# Designing a minibinder for FK506-binding protein 1

The target is FK506-binding protein 1.

Target sequence: MGVTVENISAGDGKTFPQPGDSVTIHYVGTLLDGSKFDSSRDRGTPFVCRIGQGQVIRGWDEGVPQLSIGQKANLICTPDYAYGARGFPPVIPPNSTLKFEVELLKIN

Starting binder sequence: SLAKSIRILGKLLSIVQKAYKELKAMIADPNVSREDVRLYAIGLYHPVTAYLLLKEKVIREAKEFAAQ

The predicted pose of the binder on its target:
């Protein structure tokens, strides 16, 4: 599997995003060496995106729907489920496995 | 703080500007695969979205600051 979900704290266990849903999340993204490359928490604004539609990396599209509202989890995304061999040069190096501590705040 | 939010907004803008130039170069390069272009565009989508959301927060904070 290209994304691993490690639970940190439970959500409601009942309400999960469906493909096409808008999700509101807080996240902290780190490389495997622990260096932070991005954080919605540092910005003070949650991130909002549509899930399951290819607007975000595959690791989010497949990992975020496994979370229920209120859940915090680590999404550990292999390069194929993140930015691949090229990376995203201003931010993500080539062939990077990415770890996201995600909190699912709201669906729609 | 408002000052911190503005600083982060500037950092996001710099990332977006650099990534936009890179994406244009990738599209023009026949040796860059369509999949690499698509994946890079997803990478660009993220800071653009973050920028727009933070900009809205900055506008609200500036209005609140001025009203005090």
């Amino acid at each position: 599997m290209g994304v691993t979900v490690e639970n940190i704290s439970a959500g409601d266990g009942k309400t999960f995003p469906q493909p096409g849903d808008s999700v509101t999340i807080h996240y902290v993204g780190t490389l495997l060496d622990g260096s932070k490359f991005d954080s919605s928490r540092d910005r003070g604004t949650p991130f909002v995106c549509r899930i399951g539609q290819g607007q975000v990396i595959r690791g989010w599209d497949e990992g975020v729907p496994q979370l229920s509202i209120g859940q915090k989890a680590n999404l550990i995304c292999t390069p194929d489920y993140a930015y691949g061999a090229r990376g995203f040069p201003p931010v993500i190096p080539p062939n990077s496995t990415l770890k996201f501590e995600v909190e699912l705040l709201k669906i729609n | 703080s408002l000052a911190k939010s503005i600083r982060i907004l500037g950092k996001l803008l710099s990332i977006v500007q650099k990534a936009y130039k890179e994406l244009k170069a990738m599209i023009a390069d026949p040796n860059v695969s369509r999949e690499d272009v698509r994946l890079y565009a997803i990478g660009l989508y993220h800071p653009v979205t973050a920028y727009l959301l933070l900009k809205e927060k900055v506008i609200r904070e500036a209005k609140e600051f001025a009203a005090q």

All structures and effects on binding here are computed, not measured, and reflect how a structure prediction model judges the interface.

## 1. L44V and A50L

What happens when binder helix 2 takes both L44V and A50L?

Result: The pair is computed to be strongly unfavorable. In the starting binder, Leu44 grazes target Phe88, and Ala50 rests against target Arg43 and Phe47. The variant cannot be placed reliably on the target, so its contacts are unknown, and the starting design remains the parent sequence.

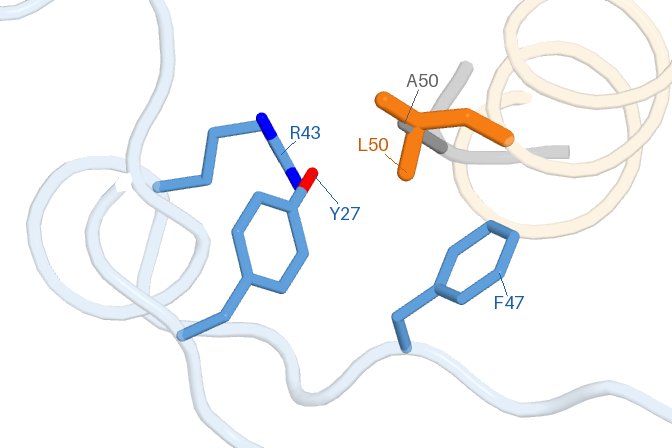
A50L near target Tyr27, Arg43 and Phe47, with the old side chain gray, the new one orange and target residues blue. Each close-up shows one of several predicted models, with close polar atoms joined by dashes; the description keeps to bonds found in a majority of the models.

## 2. I42M and A50L

How does A50L fare alongside I42M, also in helix 2?

Result: This variant is also computed to be strongly unfavorable and is dropped. Binder Ile42 originally lies against target Gln55, Val56 and Ile57, but no dependable binding arrangement emerges after the change. Suspicion falls on the shared A50L, though neither pair isolates it.

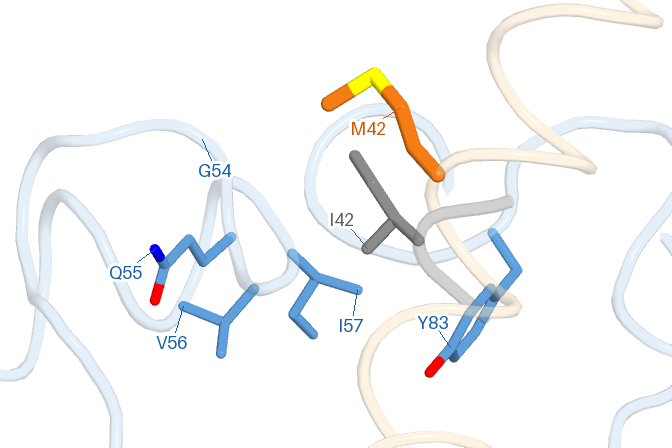
I42M beside target Gln55, Val56, Ile57 and Tyr83.

## 3. L44F

What does an aromatic ring, introduced by L44F, do in helix 2?

Result: The substitution is computed to be favorable and enters the parent sequence. Like leucine, binder Phe44 only brushes target Phe88, so direct contact does not explain the gain. Elsewhere, target Arg86 switches its salt bridge from binder Glu22 to Asp36 and meets binder Val32, while binder Tyr45 leaves target Gln55.

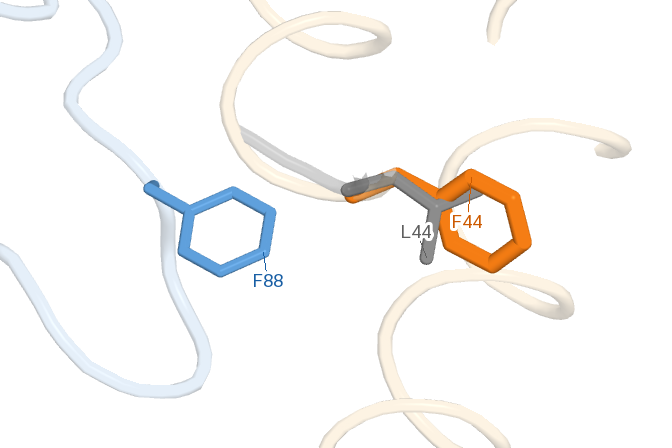
L44F beside target Phe88.

## 4. E22R

Does reversing a charge in helix 1 with E22R matter?

Result: The computed effect is about neutral, and the parent sequence stands. Binder Glu22 hardly reaches target Arg86, whereas Arg22 lies against target Pro89. Binder Met26 loses its contact with target Arg86, which may offset the new packing.

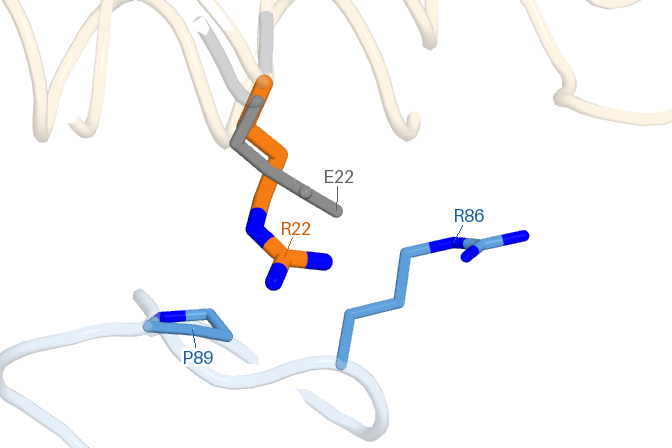
E22R with target Arg86 and Pro89.

## 5. L54Q

What follows when L54Q puts a polar amide in helix 2?

Result: L54Q is computed to be highly unfavorable and is not kept. Binder Leu54 sits against target Arg43 and Thr45. With glutamine there, the model finds no trustworthy placement, leaving the cause uncertain.

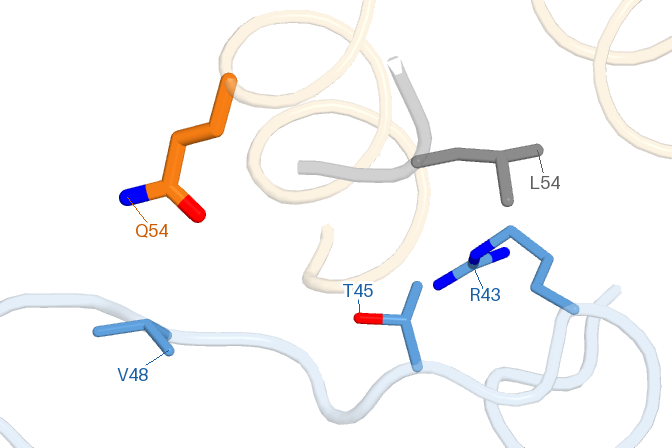
L54Q overlaid on the parent's pose, near target Arg43, Thr45 and Val48.

## 6. I8D and E22R

What if E22R comes with I8D, also in helix 1?

Result: Together they are computed to be favorable, and both join the parent sequence. Binder Asp8 touches target Arg43 as Ile8 did, and binder Arg22 again meets target Pro89. Binder Lys4 and Lys57 gain hydrogen bonds to the backbone of target Asp42 and Arg43, respectively, and binder Leu12 reaches that arginine too.

Since E22R alone is neutral, I8D probably supplies the gain, at least in this pairing. An acidic side chain may suit the positive charge nearby, although no salt bridge appears.

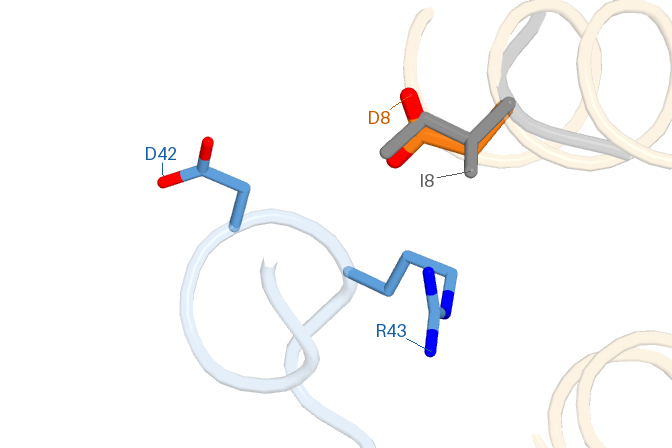
I8D next to target Asp42 and Arg43.

## 7. G43M

How does helix 2 respond when G43M adds a long side chain?

Result: The change is computed to be very unfavorable and is discarded. Binder Gly43 skims target Tyr83 and Phe88, and Met43 presses against both. However, binder Leu39 and Ile42 lose target Tyr83 and Val56, respectively, and binder Tyr40 loses its hydrogen bond to the backbone of target Pro89. Despite new contacts from binder Tyr45, the bulk seems to unseat this stretch of helix.

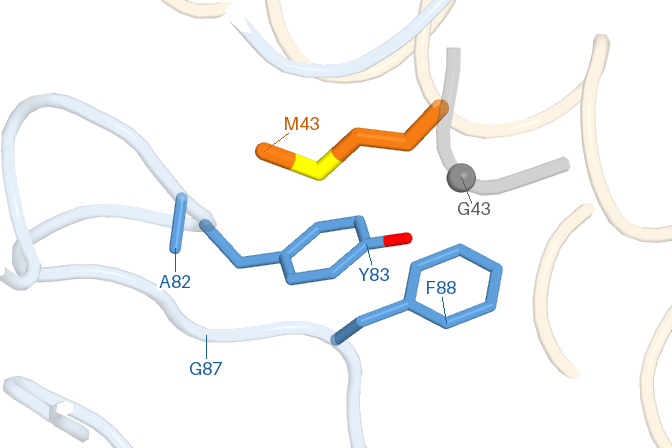
G43M among target Ala82, Tyr83, Gly87 and Phe88.

## 8. R22E and L54Q

What comes of combining the reversion R22E with L54Q?

Result: The combination is computed to be strongly unfavorable, leaving the parent sequence unchanged. Binder residue 22 trades packing against target Pro89 for a salt bridge to target Arg86, which parts from binder Val32 and Asp36. Binder Gln54 loses even leucine's light touch on target Arg43 and Thr45. Either substitution could contribute.

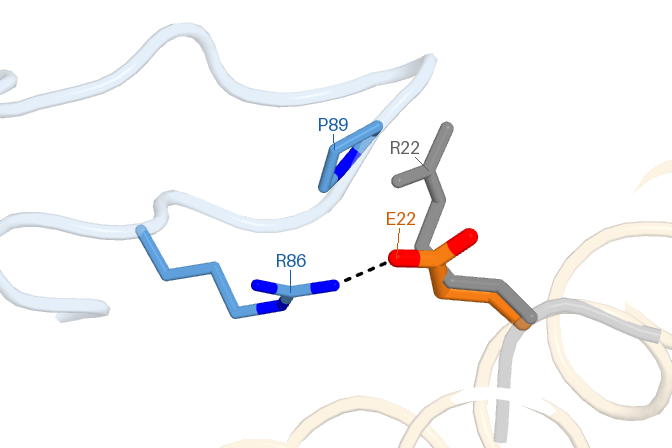
R22E with target Arg86 and Pro89.

## 9. D36N

What is the effect of removing a helix 2 charge with D36N?

Result: Computed to be sharply unfavorable, D36N is set aside. Binder Asn36 still touches target Arg86 but cannot form aspartate's salt bridge. Binder Asp8, Lys18 and Leu39 also lose contacts, while Tyr45 and Pro47 gain some, so the cost may involve a wider shift as well as the charge.

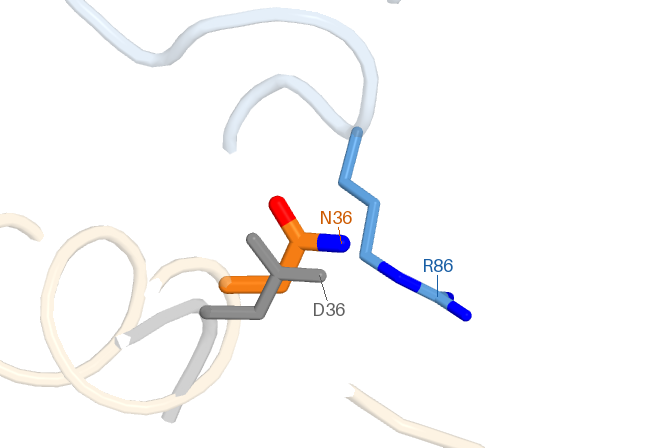
D36N beside target Arg86.

## 10. R22E and A50N

How does R22E perform with A50N in helix 2?

Result: This pair is computed to be highly unfavorable and goes no further. Binder Ala50 touches only target Phe47, while Asn50 adds hydrogen bonds to target Tyr27 and Arg43. Binder Glu22 gives up target Pro89 and scarcely reaches target Arg86, which again separates from binder Val32 and Asp36. Extra hydrogen bonds do not guarantee better predicted binding.

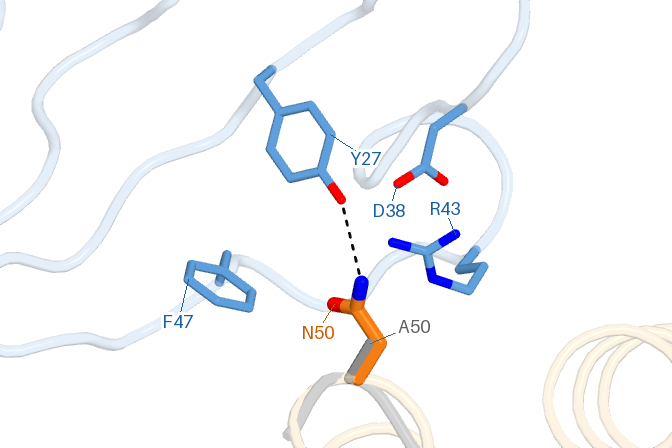
A50N among target Tyr27, Asp38, Arg43 and Phe47.

## 11. R22M and M26H

What do R22M and M26H do together in helix 1?

Result: They are computed to be roughly neutral and are not adopted. Binder Met22 preserves the contact with target Pro89, and His26, like Met26, only grazes target Arg86. The salt bridge from binder Asp36 disappears at little cost, suggesting that its loss alone does not explain D36N.

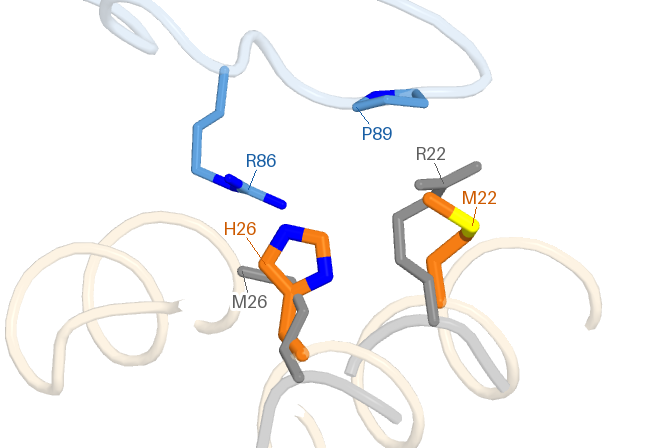
R22M and M26H near target Arg86 and Pro89.

## 12. P47F

What happens when P47F replaces the proline within helix 2?

Result: P47F is computed to be favorable and is carried forward. Binder Pro47 has no consistent partner, but the new phenylalanine reaches target Asp38, Phe88 and Val91. The ring plausibly fills a partly hydrophobic space, and removing proline may also steady the helix.

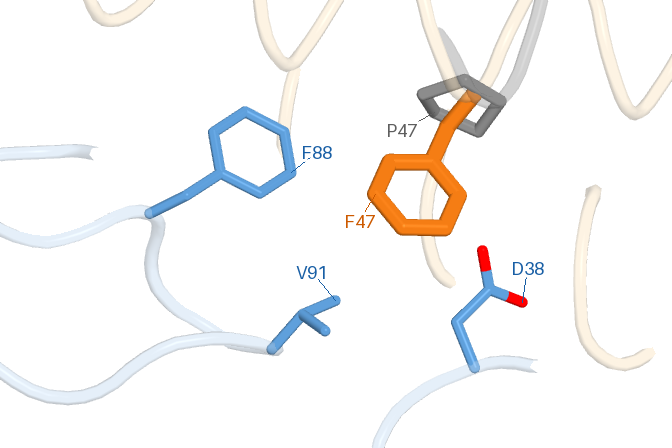
P47F with target Asp38, Phe88 and Val91.

## 13. V37I and L54Q

How does this parent sequence take V37I and L54Q in helix 2?

Result: The variant is computed to be unfavorable and is dropped. Neither valine nor isoleucine at binder position 37 makes lasting contact, and Gln54 touches target Arg43 as leucine does. Binder Lys4, Leu12 and Val32 lose contacts while others form. Its earlier showing makes L54Q the likelier cause.

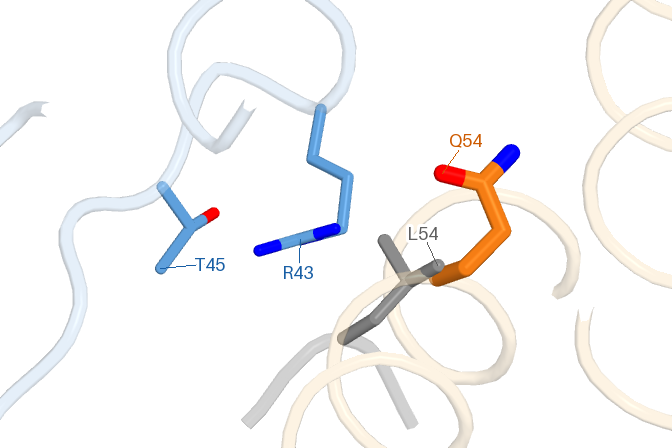
L54Q beside target Arg43 and Thr45.

## 14. F47W

Does enlarging the binder's ring with F47W make a difference?

Result: Predicted binding is essentially unchanged, so phenylalanine stays. Binder Trp47 meets the same target residues, Asp38, Phe88 and Val91, suggesting that either aromatic ring covers this patch adequately.

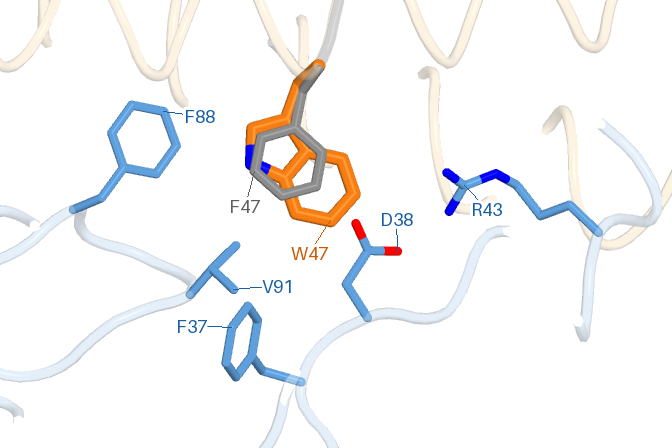
F47W among target Phe37, Asp38, Arg43, Phe88 and Val91.

## 15. L54R

What does a positive charge, brought by L54R, do in helix 2?

Result: The substitution is computed to be unfavorable, and leucine remains. Binder Arg54 keeps the packing against target Arg43 and adds hydrogen bonds to that residue's backbone and to target Thr45. Binder Lys57 loses both partners and moves to the backbone of target Gly44. Competition between these side chains, or repulsion from target Arg43, may outweigh the new bonds.

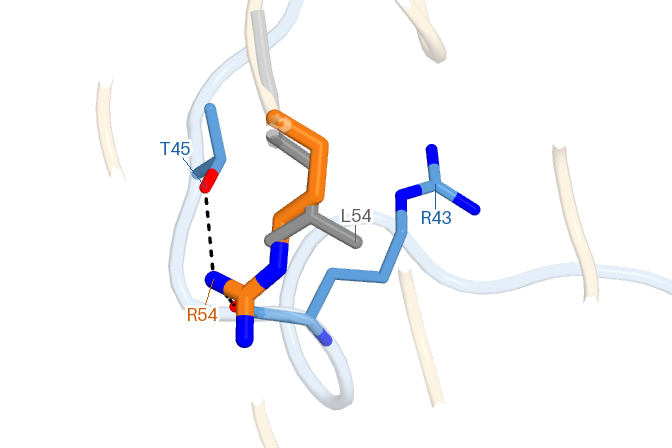
L54R beside target Arg43 and Thr45.

## 16. I6L

Does the exchange of isomers I6L in helix 1 matter?

Result: It is computed to be about neutral and is not retained. Neither side chain at binder position 6 consistently reaches the target, which probably explains the indifference.

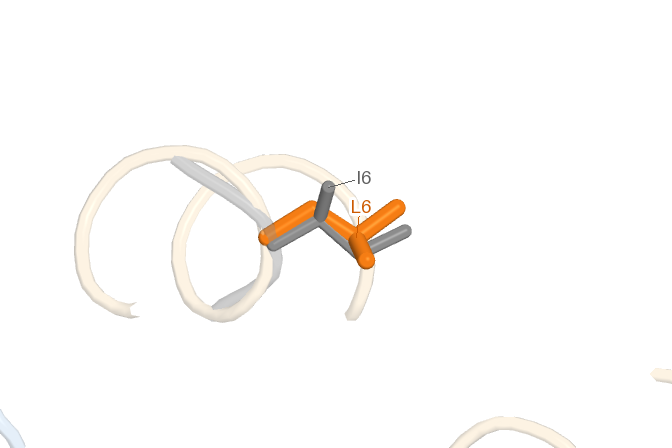
I6L, with no target residue close enough to draw.

## 17. L54N

How does a shorter amide, from L54N, compare with leucine?

Result: The two are computed to be about equal, and the parent sequence keeps leucine. Binder Asn54 maintains contact with target Arg43 and also touches and hydrogen-bonds to target Thr45, which binder Lys57 releases. Asparagine is close to leucine in size, so length may matter more here than polarity.

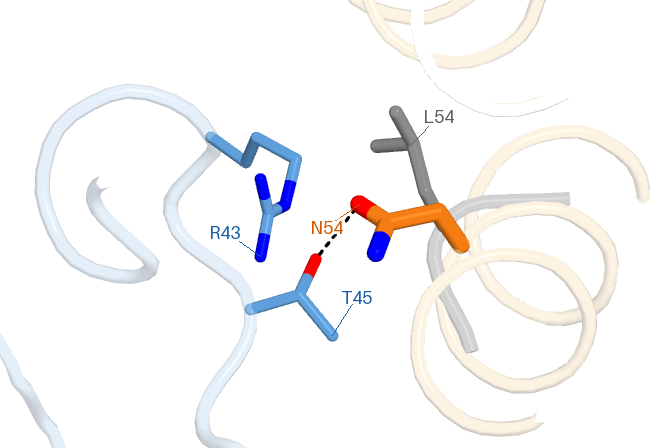
L54N beside target Arg43 and Thr45.

## 18. A50L

What does A50L do on its own?

Result: Alone, it is computed to be strongly unfavorable and is rejected. Binder Leu50 adds target Arg43 to alanine's contact with target Phe47. Meanwhile, binder Lys4, Leu12 and Ile42 lose target Asp42, Arg43 and Ile57, respectively. The larger side chain likely wedges the surfaces apart.

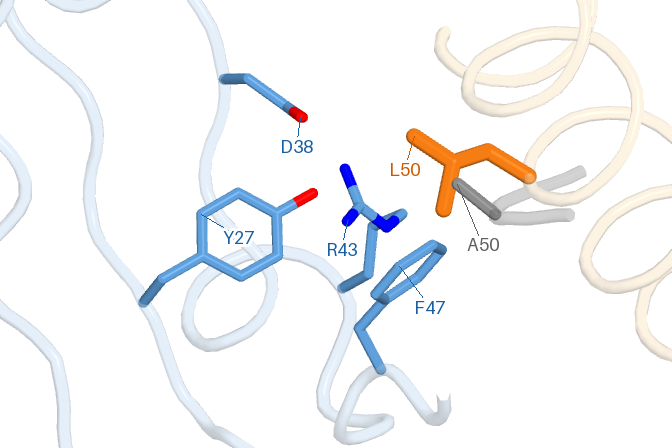
A50L among target Tyr27, Asp38, Arg43 and Phe47.

## The final design

The best design is variant 12, carrying I8D, E22R, L44F and P47F. It is computed to be far more favorable than the start, with a confidently predicted interface.

Final sequence: SLAKSIRDLGKLLSIVQKAYKRLKAMIADPNVSREDVRLYAIGFYHFVTAYLLLKEKVIREAKEFAAQ

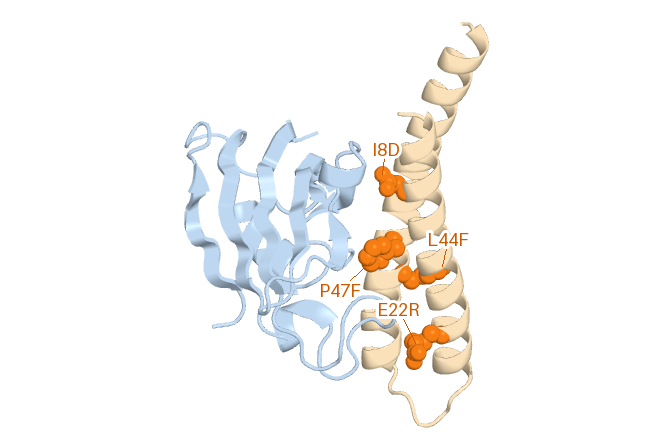
The final complex, with the target pale blue, the binder pale orange and side chains that differ from the start as orange spheres.

## What this target wants from a binder

In the predictions, binder helix 2 carries most of the interface. Its hydrophobic Leu39 and Ile42 cover target Tyr83 and Gln55 to Ile57, and its Tyr40 lies against target Phe88. Binder His46 hydrogen-bonds to target Tyr27 and touches target Trp60, while binder Thr49, Ala50 and Leu53 gather around target Phe47. Most of these positions are not varied, so their ideal side chains are unknown.

On the binder, the predictions favor an aromatic ring at 47, phenylalanine at 44, aspartate at 36 facing target Arg86, and Asp8 together with Arg22. Position 54 accepts leucine or the similarly sized asparagine, and positions 6, 22 and 26 appear tolerant of the changes tried.

The predictions argue against enlarging binder Gly43 or Ala50, neutralizing Asp36, or placing the longer glutamine or arginine at 54. They favor added bulk where there seems to be room, because a new contact can cost several existing ones.